# Reshaping a minibinder against an Alicyclobacillus DUF6385 protein

The starting design is a 90-residue minibinder that lays its first strand alongside a strand of its target, a DUF6385 domain-containing protein from Alicyclobacillus. The structures and binding outcomes here are all computer predictions, not measurements.

Target sequence: MTRPKIRARRSALIFLEQRYTVLATDEFVPLPLEDISHAVQYVYLIHNTGDADAQVFVQVGTDHESLADDLEGILTIRSNQTTVVTPLRFSKFVRLLYRCADPEKTTKLRIVFQAQILR

Starting binder: RDLLRDQIAEIRETVEEFEQLRRDNFPNERDPDDILIPSIKAPKDAVPETLEAIDEIKREFRDRFNIEIHRVSETSGTILFRIEFTPREQ

This is the structural model for those sequences.
Amino acid sequence: MTRPKIRARRSALIFLEQRYTVLATDEFVPLPLEDISHAVQYVYLIHNTGDADAQVFVQVGTDHESLADDLEGILTIRSNQTTVVTPLRFSKFVRLLYRCADPEKTTKLRIVFQAQILR
Amino acid sequence: RDLLRDQIAEIRETVEEFEQLRRDNFPNERDPDDILIPSIKAPKDAVPETLEAIDEIKREFRDRFNIEIHRVSETSGTILFRIEFTPREQ
Repeated sequence: MTRPKIRARRSALIFLEQRYTVLATDEFVPLPLEDISHAVQYVYLIHNTGDADAQVFVQVGTDHESLADDLEGILTIRSNQTTVVTPLRFSKFVRLLYRCADPEKTTKLRIVFQAQILR
Repeated sequence: RDLLRDQIAEIRETVEEFEQLRRDNFPNERDPDDILIPSIKAPKDAVPETLEAIDEIKREFRDRFNIEIHRVSETSGTILFRIEFTPREQ
């Protein structure tokens, strides 16, 4: 049996971006899952455009029922602050969870998921 | 009941504000893909009322958005819904 002839095809890096505008209330809400199974790298960029502190954390896992919190824990994002979140754990899916830190207030976040995908 | 009405009013205001900002900021371009996500809390015994109110929102905005509803958590006595407003291509 001869080995198949391997012809190298150069993979292309594709830049993917998804934007969300969210109203953060007093309970954590997950964003939709993002597929990172083929991502070389990915980030969440989060801008708090409202008047109250926001709190966020990241989960990774294999599906919506098999998710674990990332090691970075809960981050606080002050009004008018922009922060970058990169999960420390590898998995097939990732999602961000967000809330307003003050149970008496709401705030607004602009959240951008960005990934470089090998195809 | 009063909580539901307040939440629905806030969702309407948020959607109209979101639309106005898009018109003001992108008058000559196709909008970037930006999904608006309010949420709504409902006591378990008010879920049918909450879903009816969300259906009214869906009918009101269906020409401008594709709207999806997801049940995202349940705590003692309360269910949290995420509502995703995806602008339609026009």

Binder I35 and I37 form backbone hydrogen bonds with target R19, T21 and L23. From the first helix, binder F18 rests on target T21, and binder E17 pairs with target K108. Binder K41, V72, L80 and R82 meet the target loop spanning D26 to P32.

## Variant 1

Problem: Would I to M at position 37, with R to K at position 82, make binding worse or better?

Solution: Neither, by prediction, so the start remains the running best. In the first strand, M37 trades target V22 for L31 and P32 and loses its backbone bond to target L23, which binder S39 picks up. In the third strand, K82 leaves target P32 but still bonds to P30. These exchanges may cancel out.

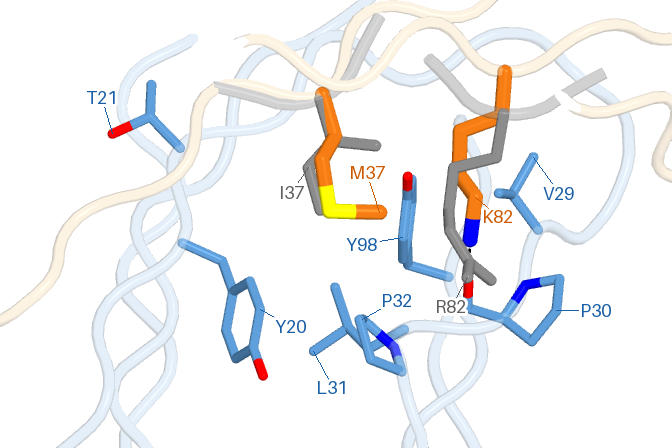
I to M at position 37 and R to K at position 82 near target Y20 and P30, with old side chains gray, new ones orange and target residues blue. Each close-up shows one of several predicted models, with close polar atoms joined by dashes; the text goes by what most predictions agree on, which may be fewer bonds.

## Variant 2

Problem: How does L to H at position 80 alter recognition of the target?

Solution: Predicted recognition worsens, and the mutation is dropped. This third-strand residue gives up packing on target V29 to hydrogen-bond with target E27. A polar contact may be poor compensation for a hydrophobic one.

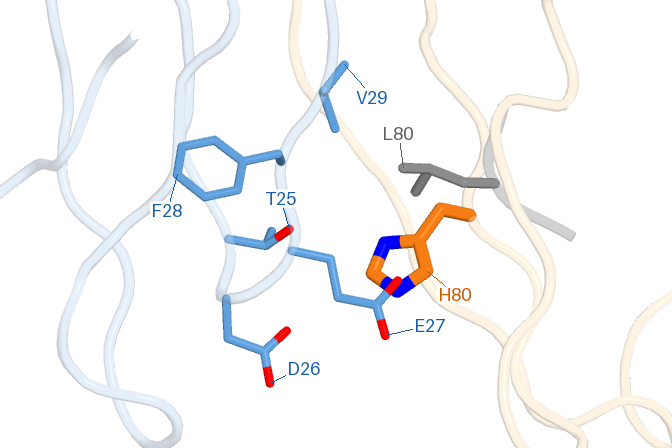
L to H at position 80 beside target E27 and V29.

## Variant 3

Problem: Is F to S at position 18, with S to H at position 73, likely to harm binding?

Solution: Yes, likely very harmful, and neither is kept. Small S18 loses the contact the aromatic ring makes with target T21, while second-strand position 73 only grazes target E27 either way. The missing ring is the likelier cause, though it is not tested alone.

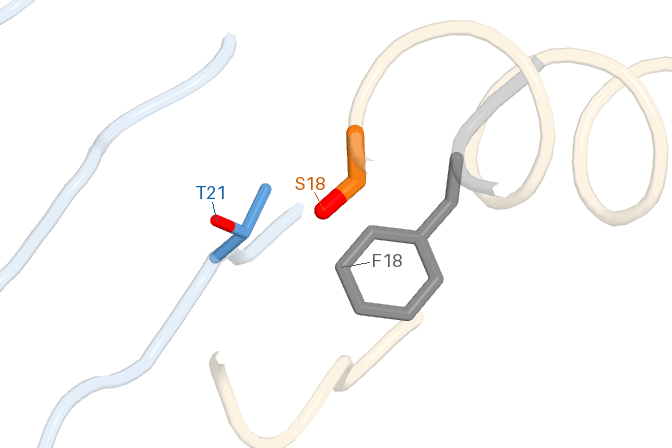
F to S at position 18 beside target T21.

## Variant 4

Problem: Keep, cut or indifferent: E to Q at position 10, I to V at position 37 and K to E at position 41?

Solution: Cut; predicted binding falls sharply, and no reliable bound arrangement emerges. The original residues touch target L23, Y20 and V22, and D26, respectively. Valine shortens a packing side chain and glutamate could repel target D26, but the effects cannot be separated.

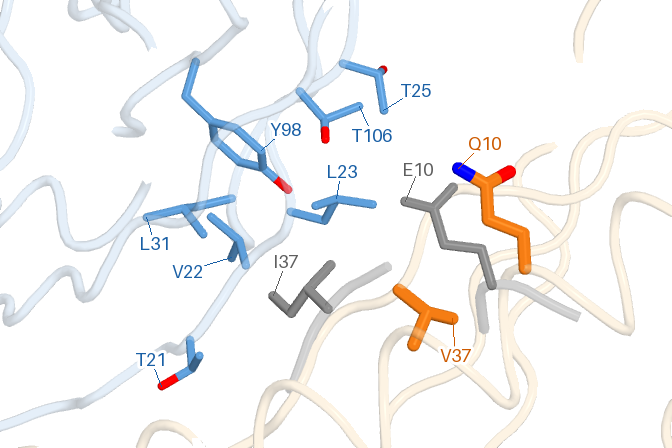
I to V at position 37 and E to Q at position 10 near target V22 and L23.

## Variant 5

Problem: What do I to L at position 35 and I to N at position 37 do to binding?

Solution: They severely impair predicted binding and are discarded. Both isoleucines pack on target Y20, and without them the model cannot place the binder confidently. Their branched, hydrophobic side chains favor strands, whereas polar asparagine probably suits this patch poorly.

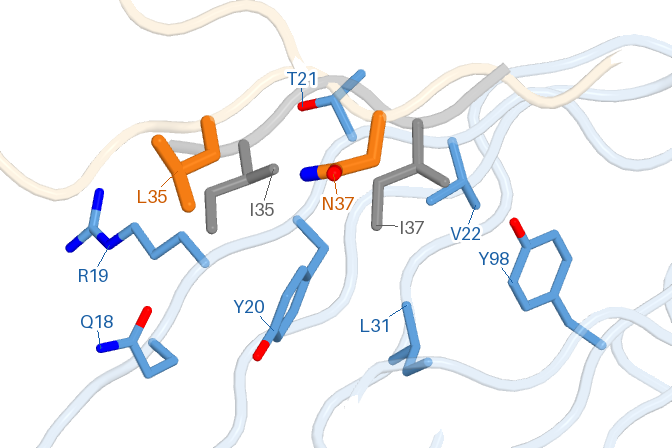
I to L at position 35 and I to N at position 37 near target Y20 and V22.

## Variant 6

Problem: What is expected of L to Y at position 21, with D to N at position 33, relative to the running best?

Solution: Binding likely improves, and this becomes the running best. In the first helix, Y21 reaches target R110, which leucine does not steadily touch. In the loop, N33 turns a glancing contact into hydrogen bonds with target E17, Q18 and R19, apparently extending the strand pairing. Either mutation could be responsible.

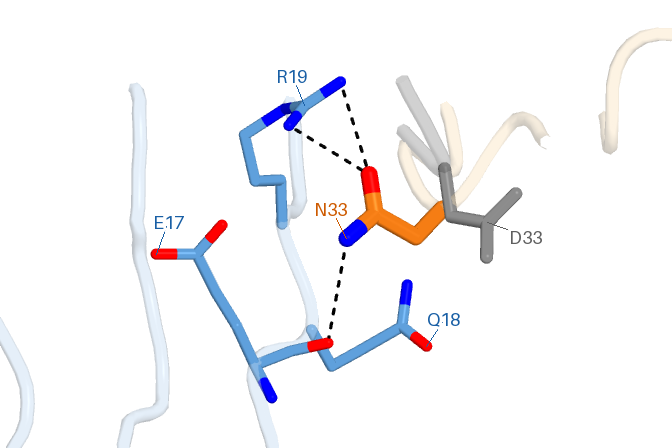
D to N at position 33 beside target E17, Q18 and R19.

## Variant 7

Problem: Would D to L at position 34, with I to S at position 35, make binding worse or better?

Solution: Much worse, by prediction, so both are dropped. No dependable complex forms. Leucine cannot reproduce the salt bridge to target R19, and serine removes hydrophobic bulk from against target Y20. Both losses may matter.

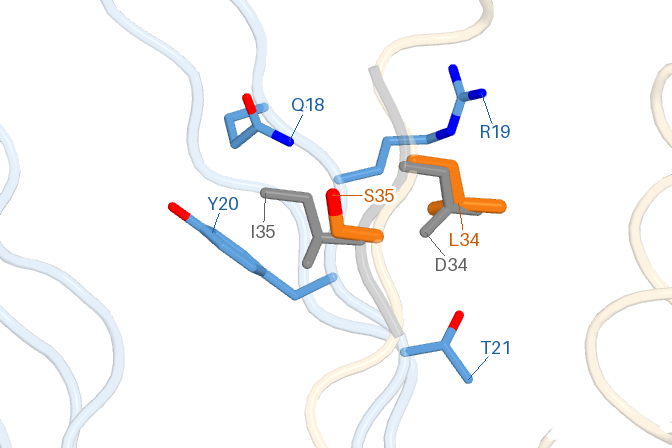
D to L at position 34 and I to S at position 35, laid onto the earlier design's pose near target R19 and Y20.

## Variant 8

Problem: How does E to D at position 84 alter recognition of the target?

Solution: Predicted recognition improves, giving a new running best. Both acids only brush target P32 from the third strand, and binder N33 loses one hydrogen bond to target R19. The contacts do not explain the gain.

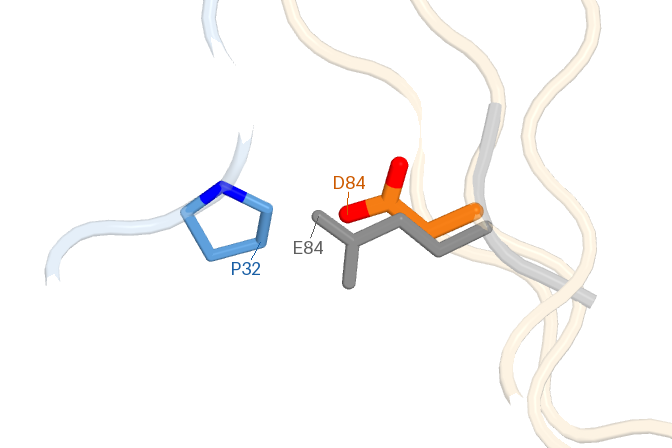
E to D at position 84 beside target P32.

## Variant 9

Problem: Is D to E at position 34 likely to harm binding?

Solution: No, likely neutral, and the running best stands. The longer acid keeps its contacts with target R19 and T21 and adds Y20, while binder F26 loses target R19. Either length seems to fit.

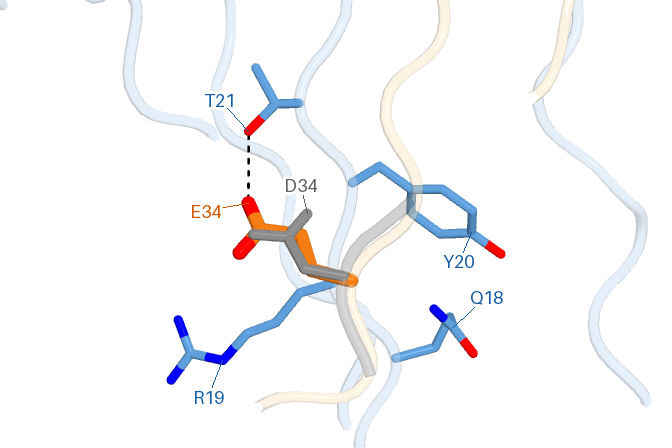
D to E at position 34 beside target R19, Y20 and T21.

## Variant 10

Problem: Keep, cut or indifferent: Y to D at position 21 and R to F at position 82?

Solution: Cut; predicted binding deteriorates greatly, leaving the binder's placement uncertain. Aspartate removes the ring lying on target R110. Phenylalanine cannot supply arginine's hydrogen bond to the backbone of target P30. Either could be the cause.

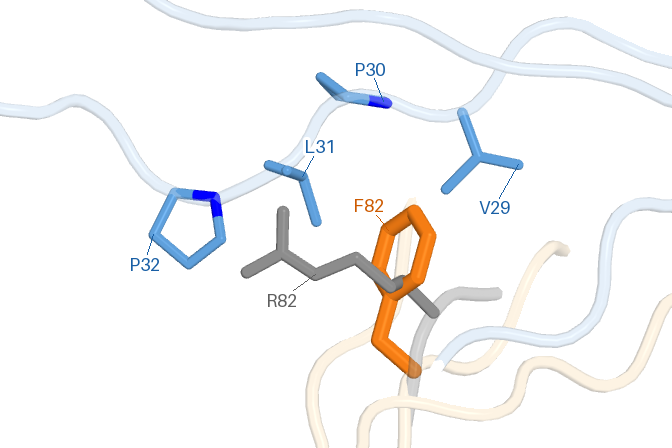
R to F at position 82 near target V29, P30 and P32.

## Variant 11

Problem: What does D to N at position 31 do to binding?

Solution: It leaves predicted binding about the same and is not adopted. Neither loop residue steadily touches the target. Binder D34 loses its hydrogen bond to target T21, apparently at little cost.

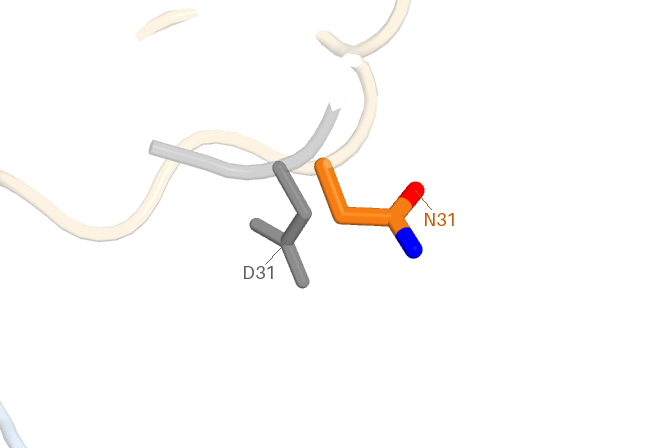
D to N at position 31, with no target residue close enough to draw.

## Variant 12

Problem: What is expected of F to H at position 18, N to H at position 33 and D to N at position 34, relative to the running best?

Solution: Binding is likely impaired, and none is retained. H18 swaps packing on target T21 for a hydrogen bond, H33 loses the bond to target E17's backbone, and N34 loses its charge and its bond to target T21. The blame may be shared.

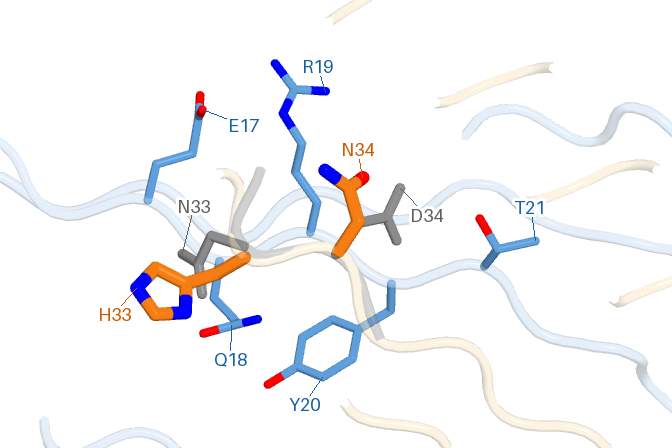
N to H at position 33 and D to N at position 34 along target E17 to T21.

## Variant 13

Problem: Would E to R at position 10, D to E at position 34 and P to V at position 38 make binding worse or better?

Solution: Better, by prediction, and all three enter the running best. R10 keeps target L23 and packs on target T106 instead of hydrogen-bonding to it. E34 again adds target Y20. V38 touches target L23 less than proline does, but may make a more regular strand. Since E34 alone is neutral, the gain probably involves the others.

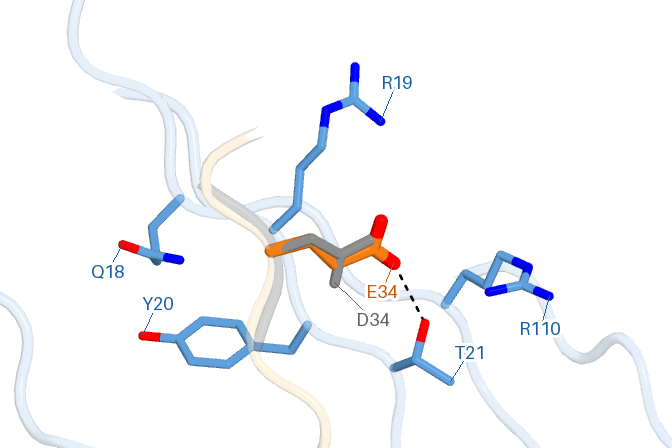
D to E at position 34 near target R19, Y20, T21 and R110.

## Variant 14

Problem: How does K to G at position 41 alter recognition of the target?

Solution: Predicted recognition is essentially unchanged, so lysine stays. Glycine loses the first strand's salt bridges to target D26 and E27, suggesting that they contribute little, perhaps because water competes for them.

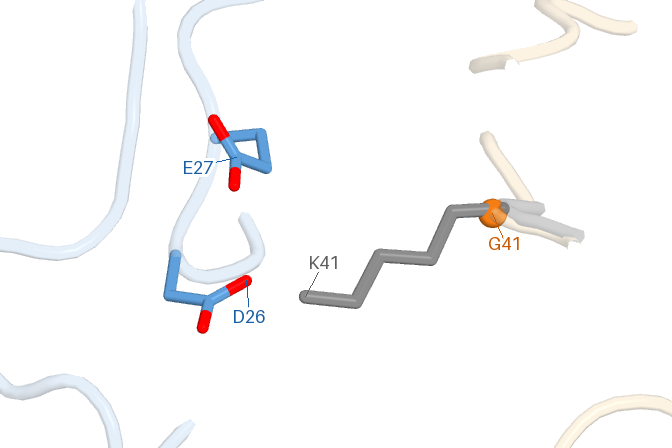
K to G at position 41 beside target D26 and E27.

## Variant 15

Problem: Is E to R at position 13, with P to I at position 32, likely to harm binding?

Solution: No, likely neutral, and neither is carried forward. Helical position 13 makes no lasting target contact with either charge, and I32 in the loop only skims target R19.

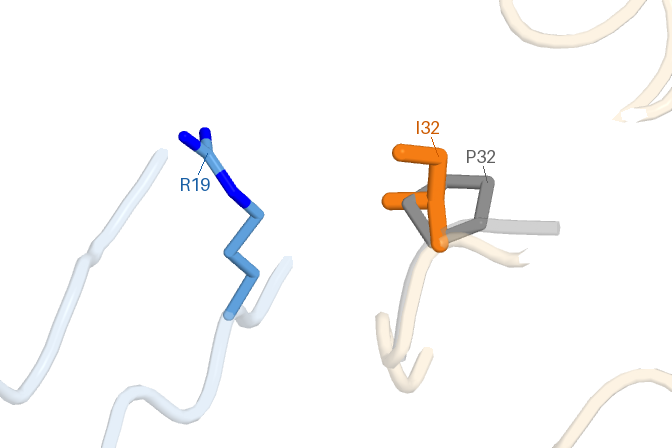
P to I at position 32 beside target R19.

## Variant 16

Problem: Keep, cut or indifferent: D to W at position 84?

Solution: Cut; predicted binding worsens. Tryptophan packs on target P32, which aspartate only brushes, but binder I37 loses its packing on target Y20 and V22. The bulky ring may shift the binder away from more valuable contacts.

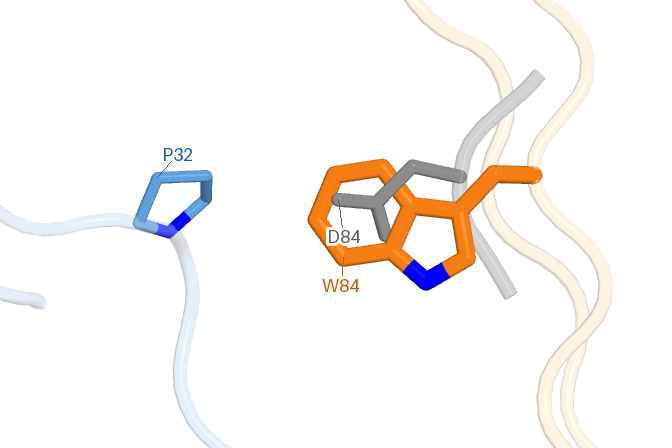
D to W at position 84 beside target P32.

## Variant 17

Problem: What do R to Q at position 10, L to E at position 80 and R to Q at position 82 do to binding?

Solution: They greatly impair predicted binding and are dropped. Q10 keeps target L23 and T106, but E80 trades packing on target E27 for a hydrogen bond to T25. Q82 loses target P30 and P32 and hardly reaches V29. A loosened hold on this loop is the likeliest explanation.

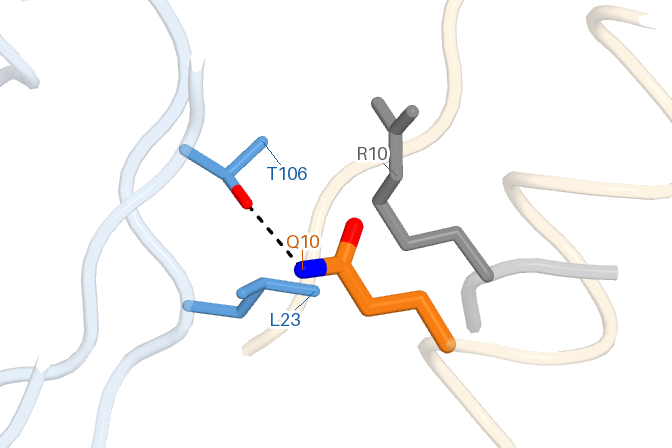
R to Q at position 10 beside target L23 and T106.

## What this target wants

The best design is variant 13, predicted to bind far better than the start, with a confidently modelled interface. It carries the new residues R10, Y21, N33, E34, V38 and D84.

Final binder: RDLLRDQIARIRETVEEFEQYRRDNFPNERDPNEILIVSIKAPKDAVPETLEAIDEIKREFRDRFNIEIHRVSETSGTILFRIDFTPREQ

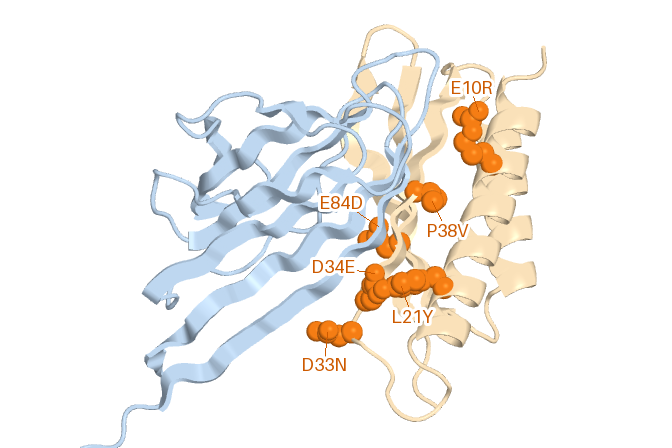
The final complex, with the target pale blue, the binder pale orange and side chains that differ from the start as orange spheres.

The predictions favor a binder strand paired with target R19 to L23, with hydrophobic residues at binder positions 35 and 37 covering target Y20 and V22. Leading into it, they favor asparagine at 33 and either acid at 34. In the helix, they favor aromatic rings at 18 and 21, against target T21 and R110. Facing the target loop, they favor leucine at 80 and a long, basic side chain at 82 that bonds to target P30's backbone. Most of these preferences rest on combined mutations and remain tentative.

The predictions tolerate the changes tried at binder positions 13, 31 and 32, and the loss of K41's salt bridges. They disfavor polar replacements at 18, 35, 37 and 80, and a bulky ring at 84, where short aspartate fares best.